A tyrosine in a loop marks one edge of this site on sulfur reduction protein DsrE, from Hyphomicrobiales. Beside it lies a mostly helical surface, where small and hydrophobic side chains are flanked by charged ones. The binder is a 67-residue minibinder that meets it with two helices.

Target sequence: MVILIDSDEEKVMRHAIAYIVNLSRAYSEKDEPLSIEVVANGSGIKLFRADTSPFQKELTALRGAYADVVYSMCGSSHALAEQRENKSIPLMEGARLVPYGISRVVDLQEQGWTLVQG

Starting binder: SPNLTPAERAAARRLVVTLRRQIEIVQDLIEELAAEGNPADAELIQELRGLKEAYEQRLERVQAALS

The two are predicted to dock like this:
Amino acid sequence: MVILIDSDEEKVMRHAIAYIVNLSRAYSEKDEPLSIEVVANGSGIKLFRADTSPFQKELTALRGAYADVVYSMCGSSHALAEQRENKSIPLMEGARLVPYGISRVVDLQEQGWTLVQG
Amino acid sequence: SPNLTPAERAAARRLVVTLRRQIEIVQDLIEELAAEGNPADAELIQELRGLKEAYEQRLERVQAALS
């Protein structure tokens, strides 16, 4: 499963966190493995910025409670935000950069991953 | 279960350790969110309780397979 987040609204972020929880529950109940990657793109990078994310403890806990969840920030959106804000923007612990968020989503879908819109 | 190979039994023992840790992490998050008392977290707290229950049920199945 790949979850795409391209909004800075906390309601959207809460839904994305709930999707991780619901998917983890559903696949645990049927004893099936599931890989989850959350891709933050555009204004959605707020979710994985260490200076802005309101959900860092939830995301950190979920990465510990579900072995195969990855948090990816769009590198081009990150670079644009650093340029516009004229500062270095740190990632939360456990998040990583990918060069292009949408390209990452496309690559995962080509590998058979199902897209869920955040 | 006497039907597990040595490799399967070792994997099941590792899964027990993993599930116990995952249950603890989920329980700690539930307690933190409940203590903060934010009404916006109510639905997430209920979903986390469901996840904890699912992990507990899986742990029981794995432990039964090891006995």
């Amino acid at each position: 499963m790949v979850i795409l987040i391209d909004s800075d609204e906390e309601k959207v972020m809460r839904h994305a966190i709930a999707y991780i929880v619901n998917l983890s529950r559903a696949y645990s109940e049927k004893d099936e493995p599931l890989s989850i990657e959350v891709v933050a793109n555009g204004s959605g990078i707020k979710l994985f910025r260490a200076d802005t994310s309101p959900f860092q403890k939830e995301l950190t806990a979920l990465r510990g409670a579900y072995a195969d969840v990855v948090y990816s920030m769009c590198g081009s959106s990150h670079a644009l935000a650093e340029q516009r804000e004229n500062k270095s923007i740190p990632l939360m612990e456990g998040a990583r950069l990918v060069p292009y968020g949408i390209s990452r989503v496309v690559d995962l879908q080509e590998q058979g991953w199902t897209l869920v819109q955040g | 279960s006497p039907n597990l190979t040595p490799a399967e039994r070792a994997a099941a023992r590792r899964l027990v350790v993993t599930l116990r840790r995952q249950i603890e992490i989920v329980q700690d998050l539930i307690e933190e969110l409940a203590a903060e008392g934010n009404p916006a977290d109510a639905e997430l707290i209920q979903e986390l309780r469901g996840l904890k229950e699912a992990y507990e049920q899986r742990l029981e199945r794995v432990q039964a397979a090891l006995s």

Every structure and outcome here is computed, and none has been measured. At the start, binder helix 1 runs past the target's K57, E58, A61 and A65, while helix 2 follows the target from R14 to D31. Each mutant is made from the best design so far, the incumbent, and compared with it.

Q: What do V17A and I25V in helix 1 do, together with R58Q in helix 2?

A: The mutant is expected to be a stronger binder, and it becomes the incumbent with all three edits. Binder position 17 has no lasting target contact either way. V25, a carbon smaller than isoleucine, keeps the target's A61 and A65 but gives up G64. Position 58 trades a salt bridge with target D31 for a hydrogen bond to S28, a hydroxyl-bearing partner well suited to an amide. Binder A40 also switches from resting against target R14 to hydrogen bonding with it through the backbone. No single edit can be given the credit.

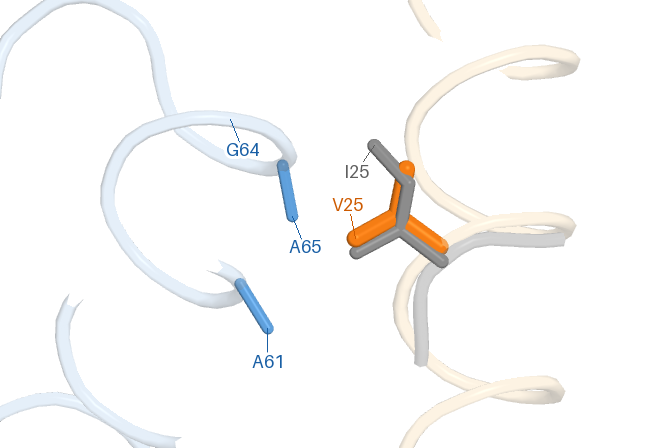
I25V beside target A61, G64 and A65, with the old side chain gray, the new one orange and the target's residues blue. Here and below, any dashes link polar atoms that lie close in one sampled model; the text goes by what most predictions agree on, which may be fewer bonds.

Q: How does L33I in helix 1 fare?

A: It brings a large predicted loss. In the starting design, binder L33 lies against the target's E58; with isoleucine, the binder cannot be placed reliably. The two side chains are isomers, so shape is the likely cause. Isoleucine branches right next to the backbone, which suits a helix less well and puts its bulk in a different place.

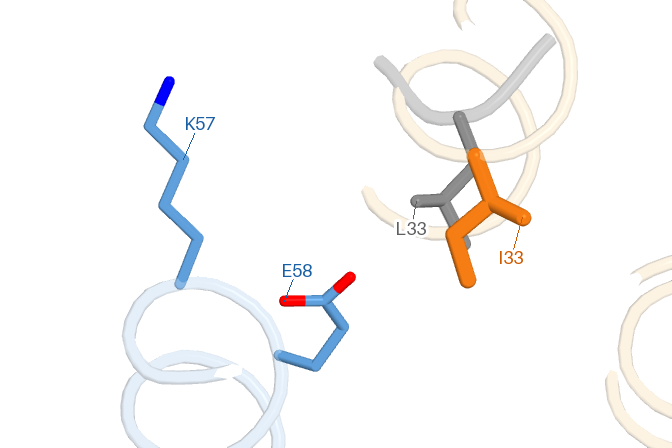
L33I with target K57 and E58.

Q: What happens with V26A, also in helix 1?

A: The modelled interaction gets much weaker. Binder V26 only grazes target A65, and alanine makes no consistent contact. Other parts shift: binder E36 loses its salt bridge to K57 and A40 its hydrogen bond to R14, though A40 rests on R14 again, Q22 meets Y66 and L44 meets A18. The valine may help hold the helices in position, which would explain so wide a response.

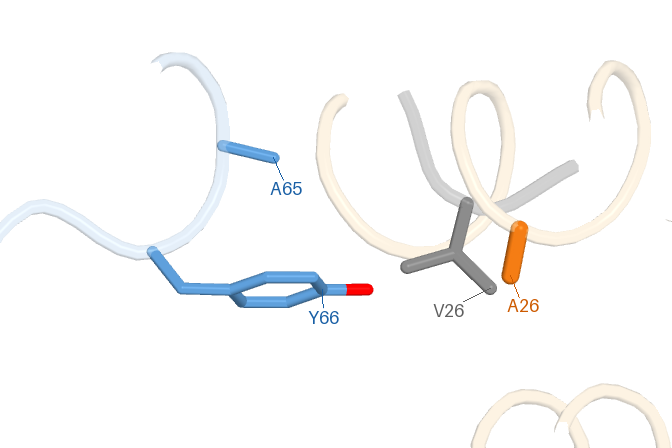
V26A with target A65 and Y66.

Q: What about Q22N in helix 1, with D41Q and A54V in helix 2?

A: This mutant badly underperforms in silico, and no dependable complex emerges. In the incumbent, binder Q22 touches target A65 and hydrogen bonds to its backbone, D41 forms a salt bridge with R14 despite the nearby negative E58, and A54 sits against R25 with a backbone hydrogen bond to S28. The edits shorten an amide's reach, remove a charge and add bulk at a close approach. Any of these could be responsible.

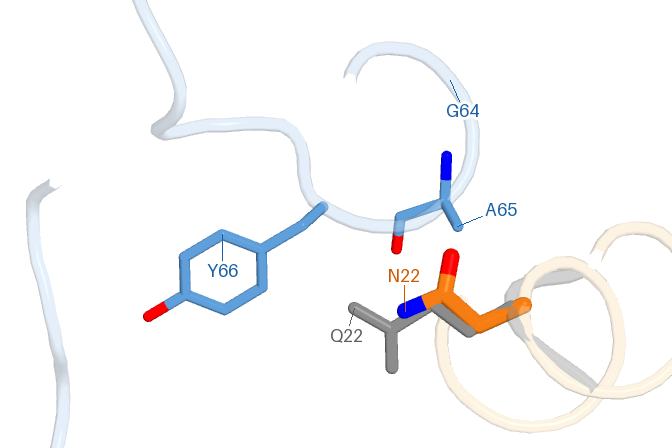
Q22N, laid onto the earlier design's pose, with target G64, A65 and Y66.

Q: How does the binder respond to R21Q and E32Y in helix 1, plus Q58T in helix 2?

A: The combination is computed to be strongly unfavorable. Beforehand, binder R21 brushes target G64, E32 lies against K57, and Q58 hydrogen bonds to S28. Afterwards the binding arrangement is uncertain. Tyrosine removes a negative charge from beside a lysine, and threonine may be too short to reach the serine, but these effects cannot be separated.

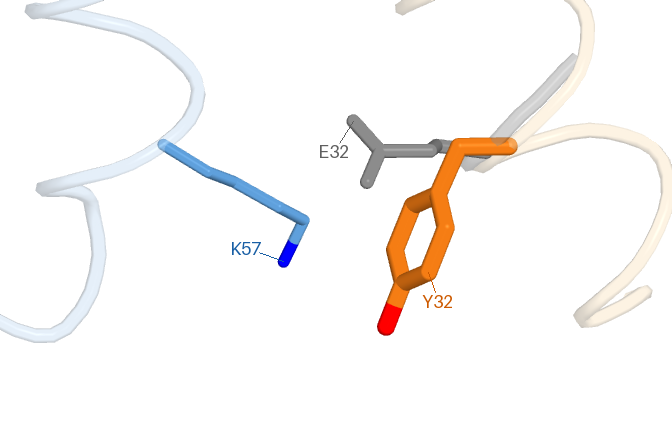
E32Y, laid onto the earlier design's pose, with target K57.

Q: What follows from L29D in helix 1?

A: The result is expected to be a far weaker binder, with no well-defined position on the target. Binder L29 covers target A61 and the side of E58. Aspartate offers little nonpolar surface and would put a negative charge next to that glutamate, so lost packing and repulsion are both plausible causes.

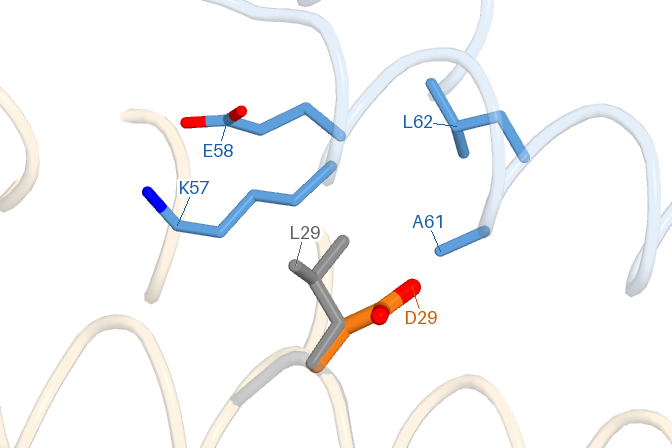
L29D, laid onto the earlier design's pose, with target K57, E58, A61 and L62.

Q: What is the effect of R21P in helix 1?

A: A steep predicted loss follows, and the model cannot settle on a complex. Binder R21 has only a glancing contact with target G64, so little direct interaction is at stake. Proline lacks the backbone hydrogen that a helix needs for its internal bonding, and it probably distorts helix 1.

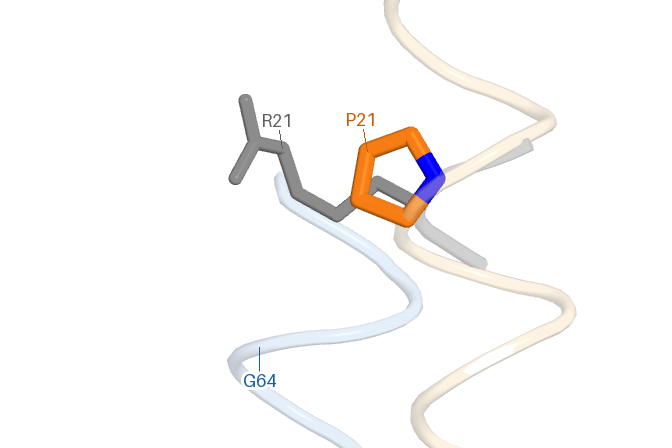
R21P, laid onto the earlier design's pose, with target G64.

Q: How does L44M in helix 2 compare?

A: It outperforms the incumbent in silico and takes its place, so M44 is carried forward. Leucine rests on target I17, while the longer, more flexible methionine keeps I17 and also reaches E58, linking the two sides of the site. Helix 1 adjusts as well: binder L15 gains Y66 and T18 gains A65 and Y66, while Q22 and V25 lose their hold on A65, including the hydrogen bond from Q22. The benefit may come from the added reach, the new packing around the tyrosine, or both.

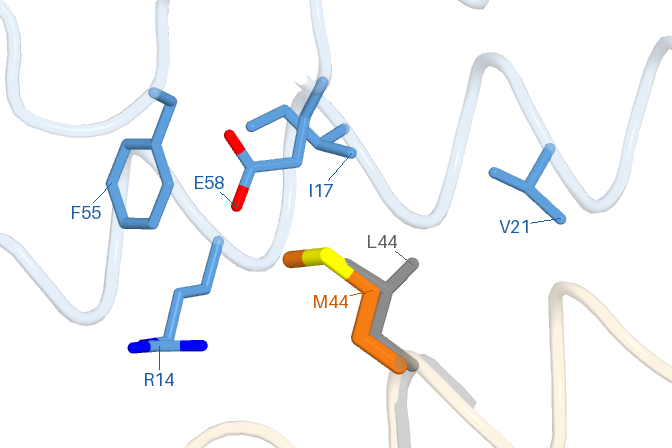
L44M with target R14, I17, V21, F55 and E58.

Q: What comes of L29Y and E32M in helix 1, with A40G in helix 2?

A: The modelled interaction gets far weaker, leaving no trustworthy placement. Binder L29 now nestles against target K57, E58 and A61, where a tyrosine ring may not fit. E32 only skims K57, and methionine removes its charge. Glycine could still make the backbone hydrogen bond from A40 to R14, but may loosen the helix. Which edit matters most is unresolved.

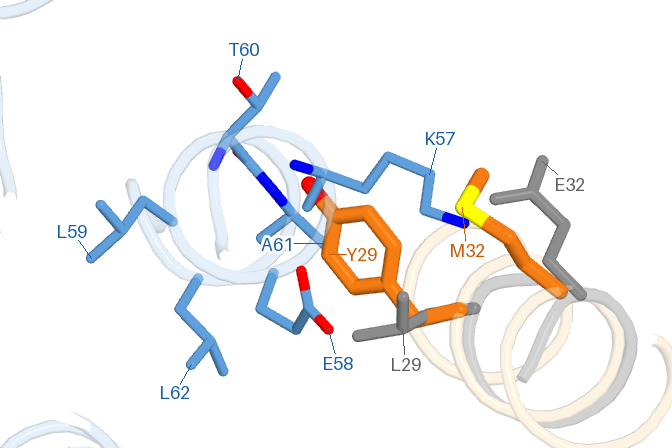
L29Y and E32M, laid onto the earlier design's pose, with target residues K57 through L62.

Q: What does Q22G do in helix 1?

A: It is computed to be highly unfavorable, and the binder's position becomes unclear. In this incumbent, binder Q22 makes only faint contact with target A61, G64, A65 and Y66. Glycine may leave a gap there, and its flexibility tends to destabilize helices, which could matter more than those light touches.

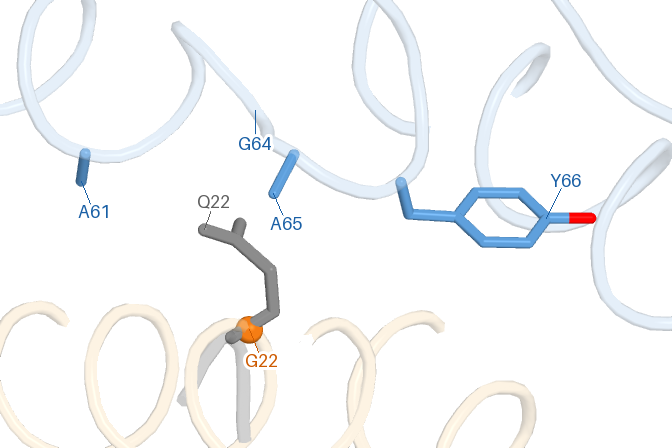
Q22G, laid onto the earlier design's pose, with target A61, G64, A65 and Y66.

Q: How do A40V, L51M and Y55E, all in helix 2, turn out?

A: Together they give a large predicted loss and no convincing complex. In the incumbent, the backbone of binder A40 hydrogen bonds to target R14, L51 lies on V21, S24 and R25, and Y55 leans on S28 and Y66. Replacing a broad aromatic ring with a charged glutamate looks the most disruptive, but valine's branching or methionine's different shape could also contribute.

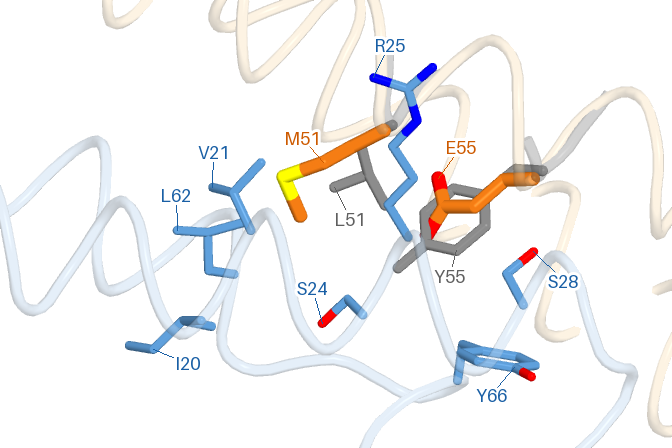
L51M and Y55E, laid onto the earlier design's pose, with target residues including V21, S24, R25, S28 and Y66.

Q: And R20K in helix 1?

A: Predicted binding is essentially unchanged, and the incumbent keeps R20. Neither side chain makes regular contact with the target. Both are long, positive and comfortable in a helix, which probably explains the tolerance.

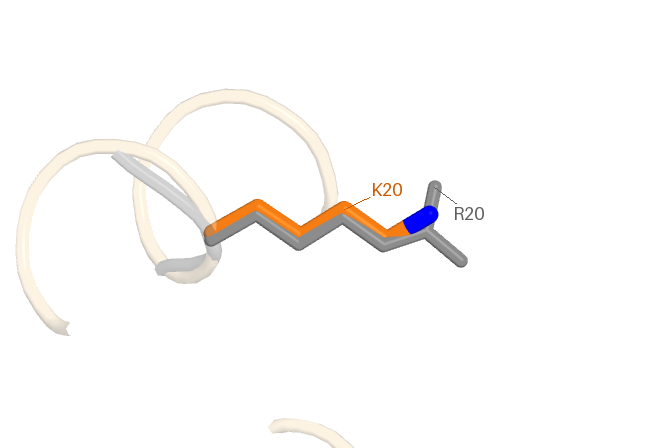
R20K, with no target residue close enough to be drawn.

Q: What happens with L15M and T18Y in helix 1, alongside L51Y in helix 2?

A: The mutant is expected to be a much weaker binder, and its docking is unresolved. Binder L15 and T18 both meet target Y66, with T18 also on A65, while L51 fits against V21, S24 and R25. Tyrosines at 18 and 51 could crowd surfaces that smaller residues already fill, although the methionine may share the blame.

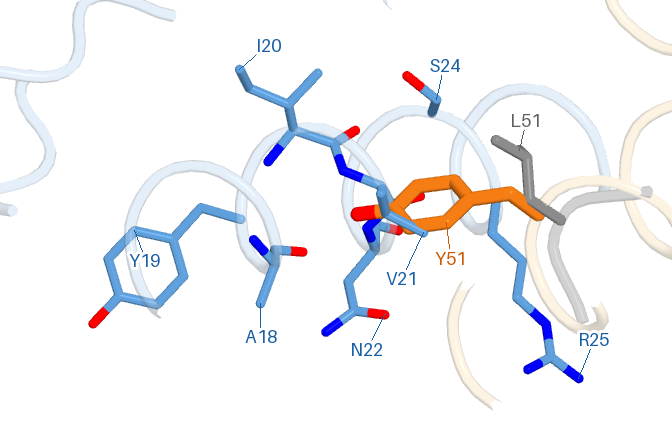
L51Y, laid onto the earlier design's pose, with target residues including V21, S24 and R25.

Q: How does R13Q in helix 1 perform?

A: It underperforms by a wide margin in silico, with no reliable bound arrangement. Binder R13 has no persistent contact with the target, so the contacts do not explain this. An effect on the binder's own fold or overall charge is possible.

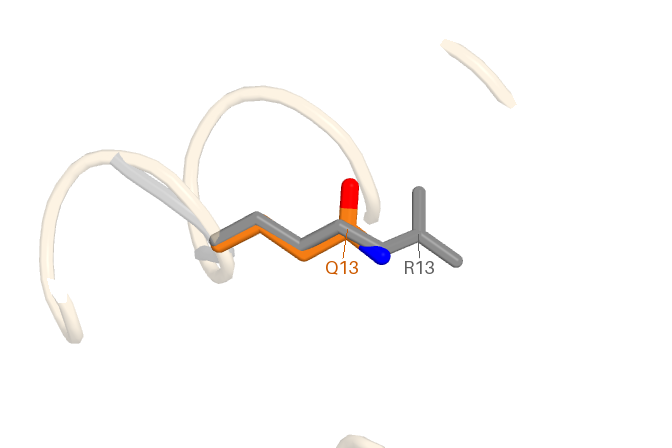
R13Q, laid onto the earlier design's pose, with no target residue close enough to be drawn.

Q: What about E36Y in helix 1, with G50Y and R61N in helix 2?

A: The set is computed to be very unfavorable, and the complex is poorly defined. Binder E36 forms a salt bridge with target K57, and R61 forms one with D31 while hydrogen bonding to the backbone of S28. The edits remove both charges and put a large ring at G50, which just reaches target R25. Lost charge pairing and crowding are both reasonable suspects.

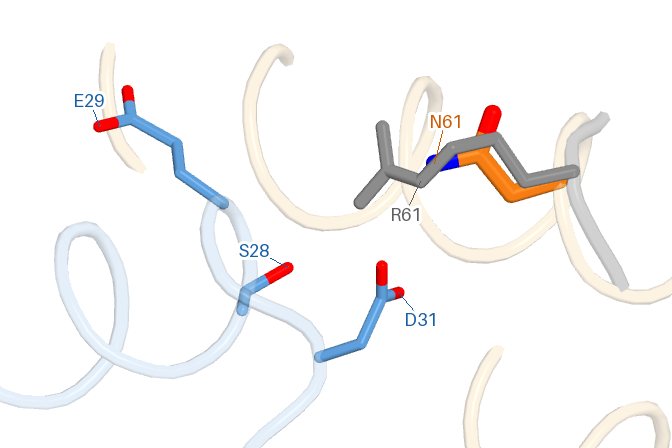
R61N, laid onto the earlier design's pose, with target S28, E29 and D31.

Q: What is the result of Q58N in helix 2?

A: The modelled interaction gets sharply weaker, and the binder finds no secure placement. Binder Q58 hydrogen bonds to target S28 and lies against both S28 and Y66. Asparagine carries the same amide on a chain one carbon shorter, so it may fall short of these partners. It is also less at home in a helix.

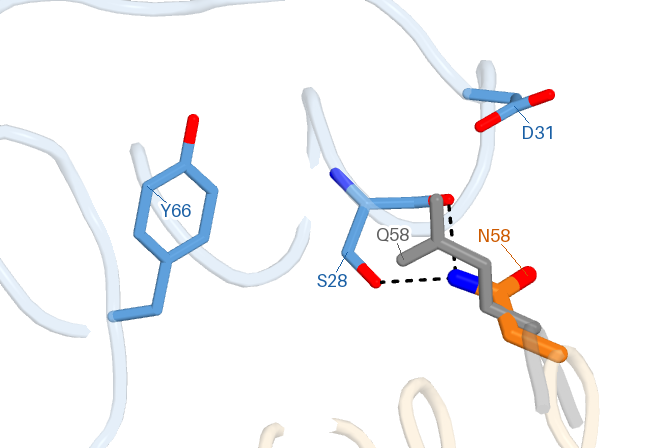
Q58N with target S28, D31 and Y66.

The best design overall carries V17A, I25V, L44M and R58Q. It is expected to be a stronger binder than the start, and its interface is predicted with confidence.

Final binder: SPNLTPAERAAARRLVATLRRQIEVVQDLIEELAAEGNPADAEMIQELRGLKEAYEQQLERVQAALS

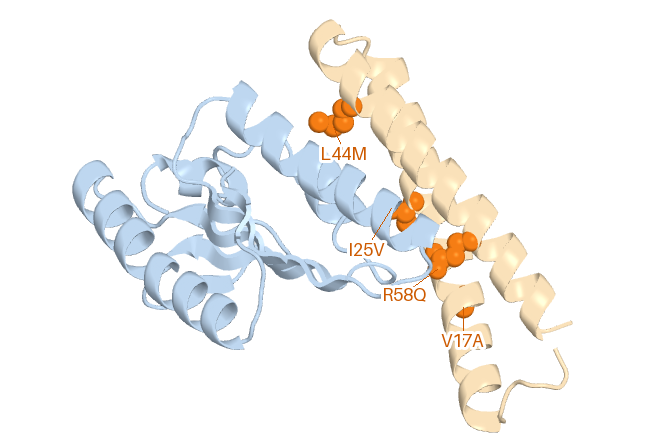
The whole final complex, with the target pale blue, the binder pale orange and the side chains that differ from the start as orange spheres.

The predictions favor a largely nonpolar center on this target. Binder M44 spans target I17 and E58, L29 and V25 cover A61, and L51 lies on V21, S24 and R25. Around target Y66 sit binder L15, T18, Y55 and Q58, the last a long amide that also reaches S28. At the edges, the favored design pairs binder E36 with target K57, D41 with R14, and R61 with D31, and keeps small alanines at 40 and 54, where its backbone hydrogen bonds to the target. Single edits support M44, L29, L33, V26 and Q58 directly; the case for the other interface residues named here rests on contacts and combined edits.

The predictions disfavor an acid at binder position 29, isoleucine at 33, shorter side chains at 26 or 58, and proline or glycine in the middle of helix 1. Every mutant that adds a tyrosine also fares poorly in silico, though always alongside other edits. Even residues away from the target call for care, since the model tolerates R20K but not R13Q.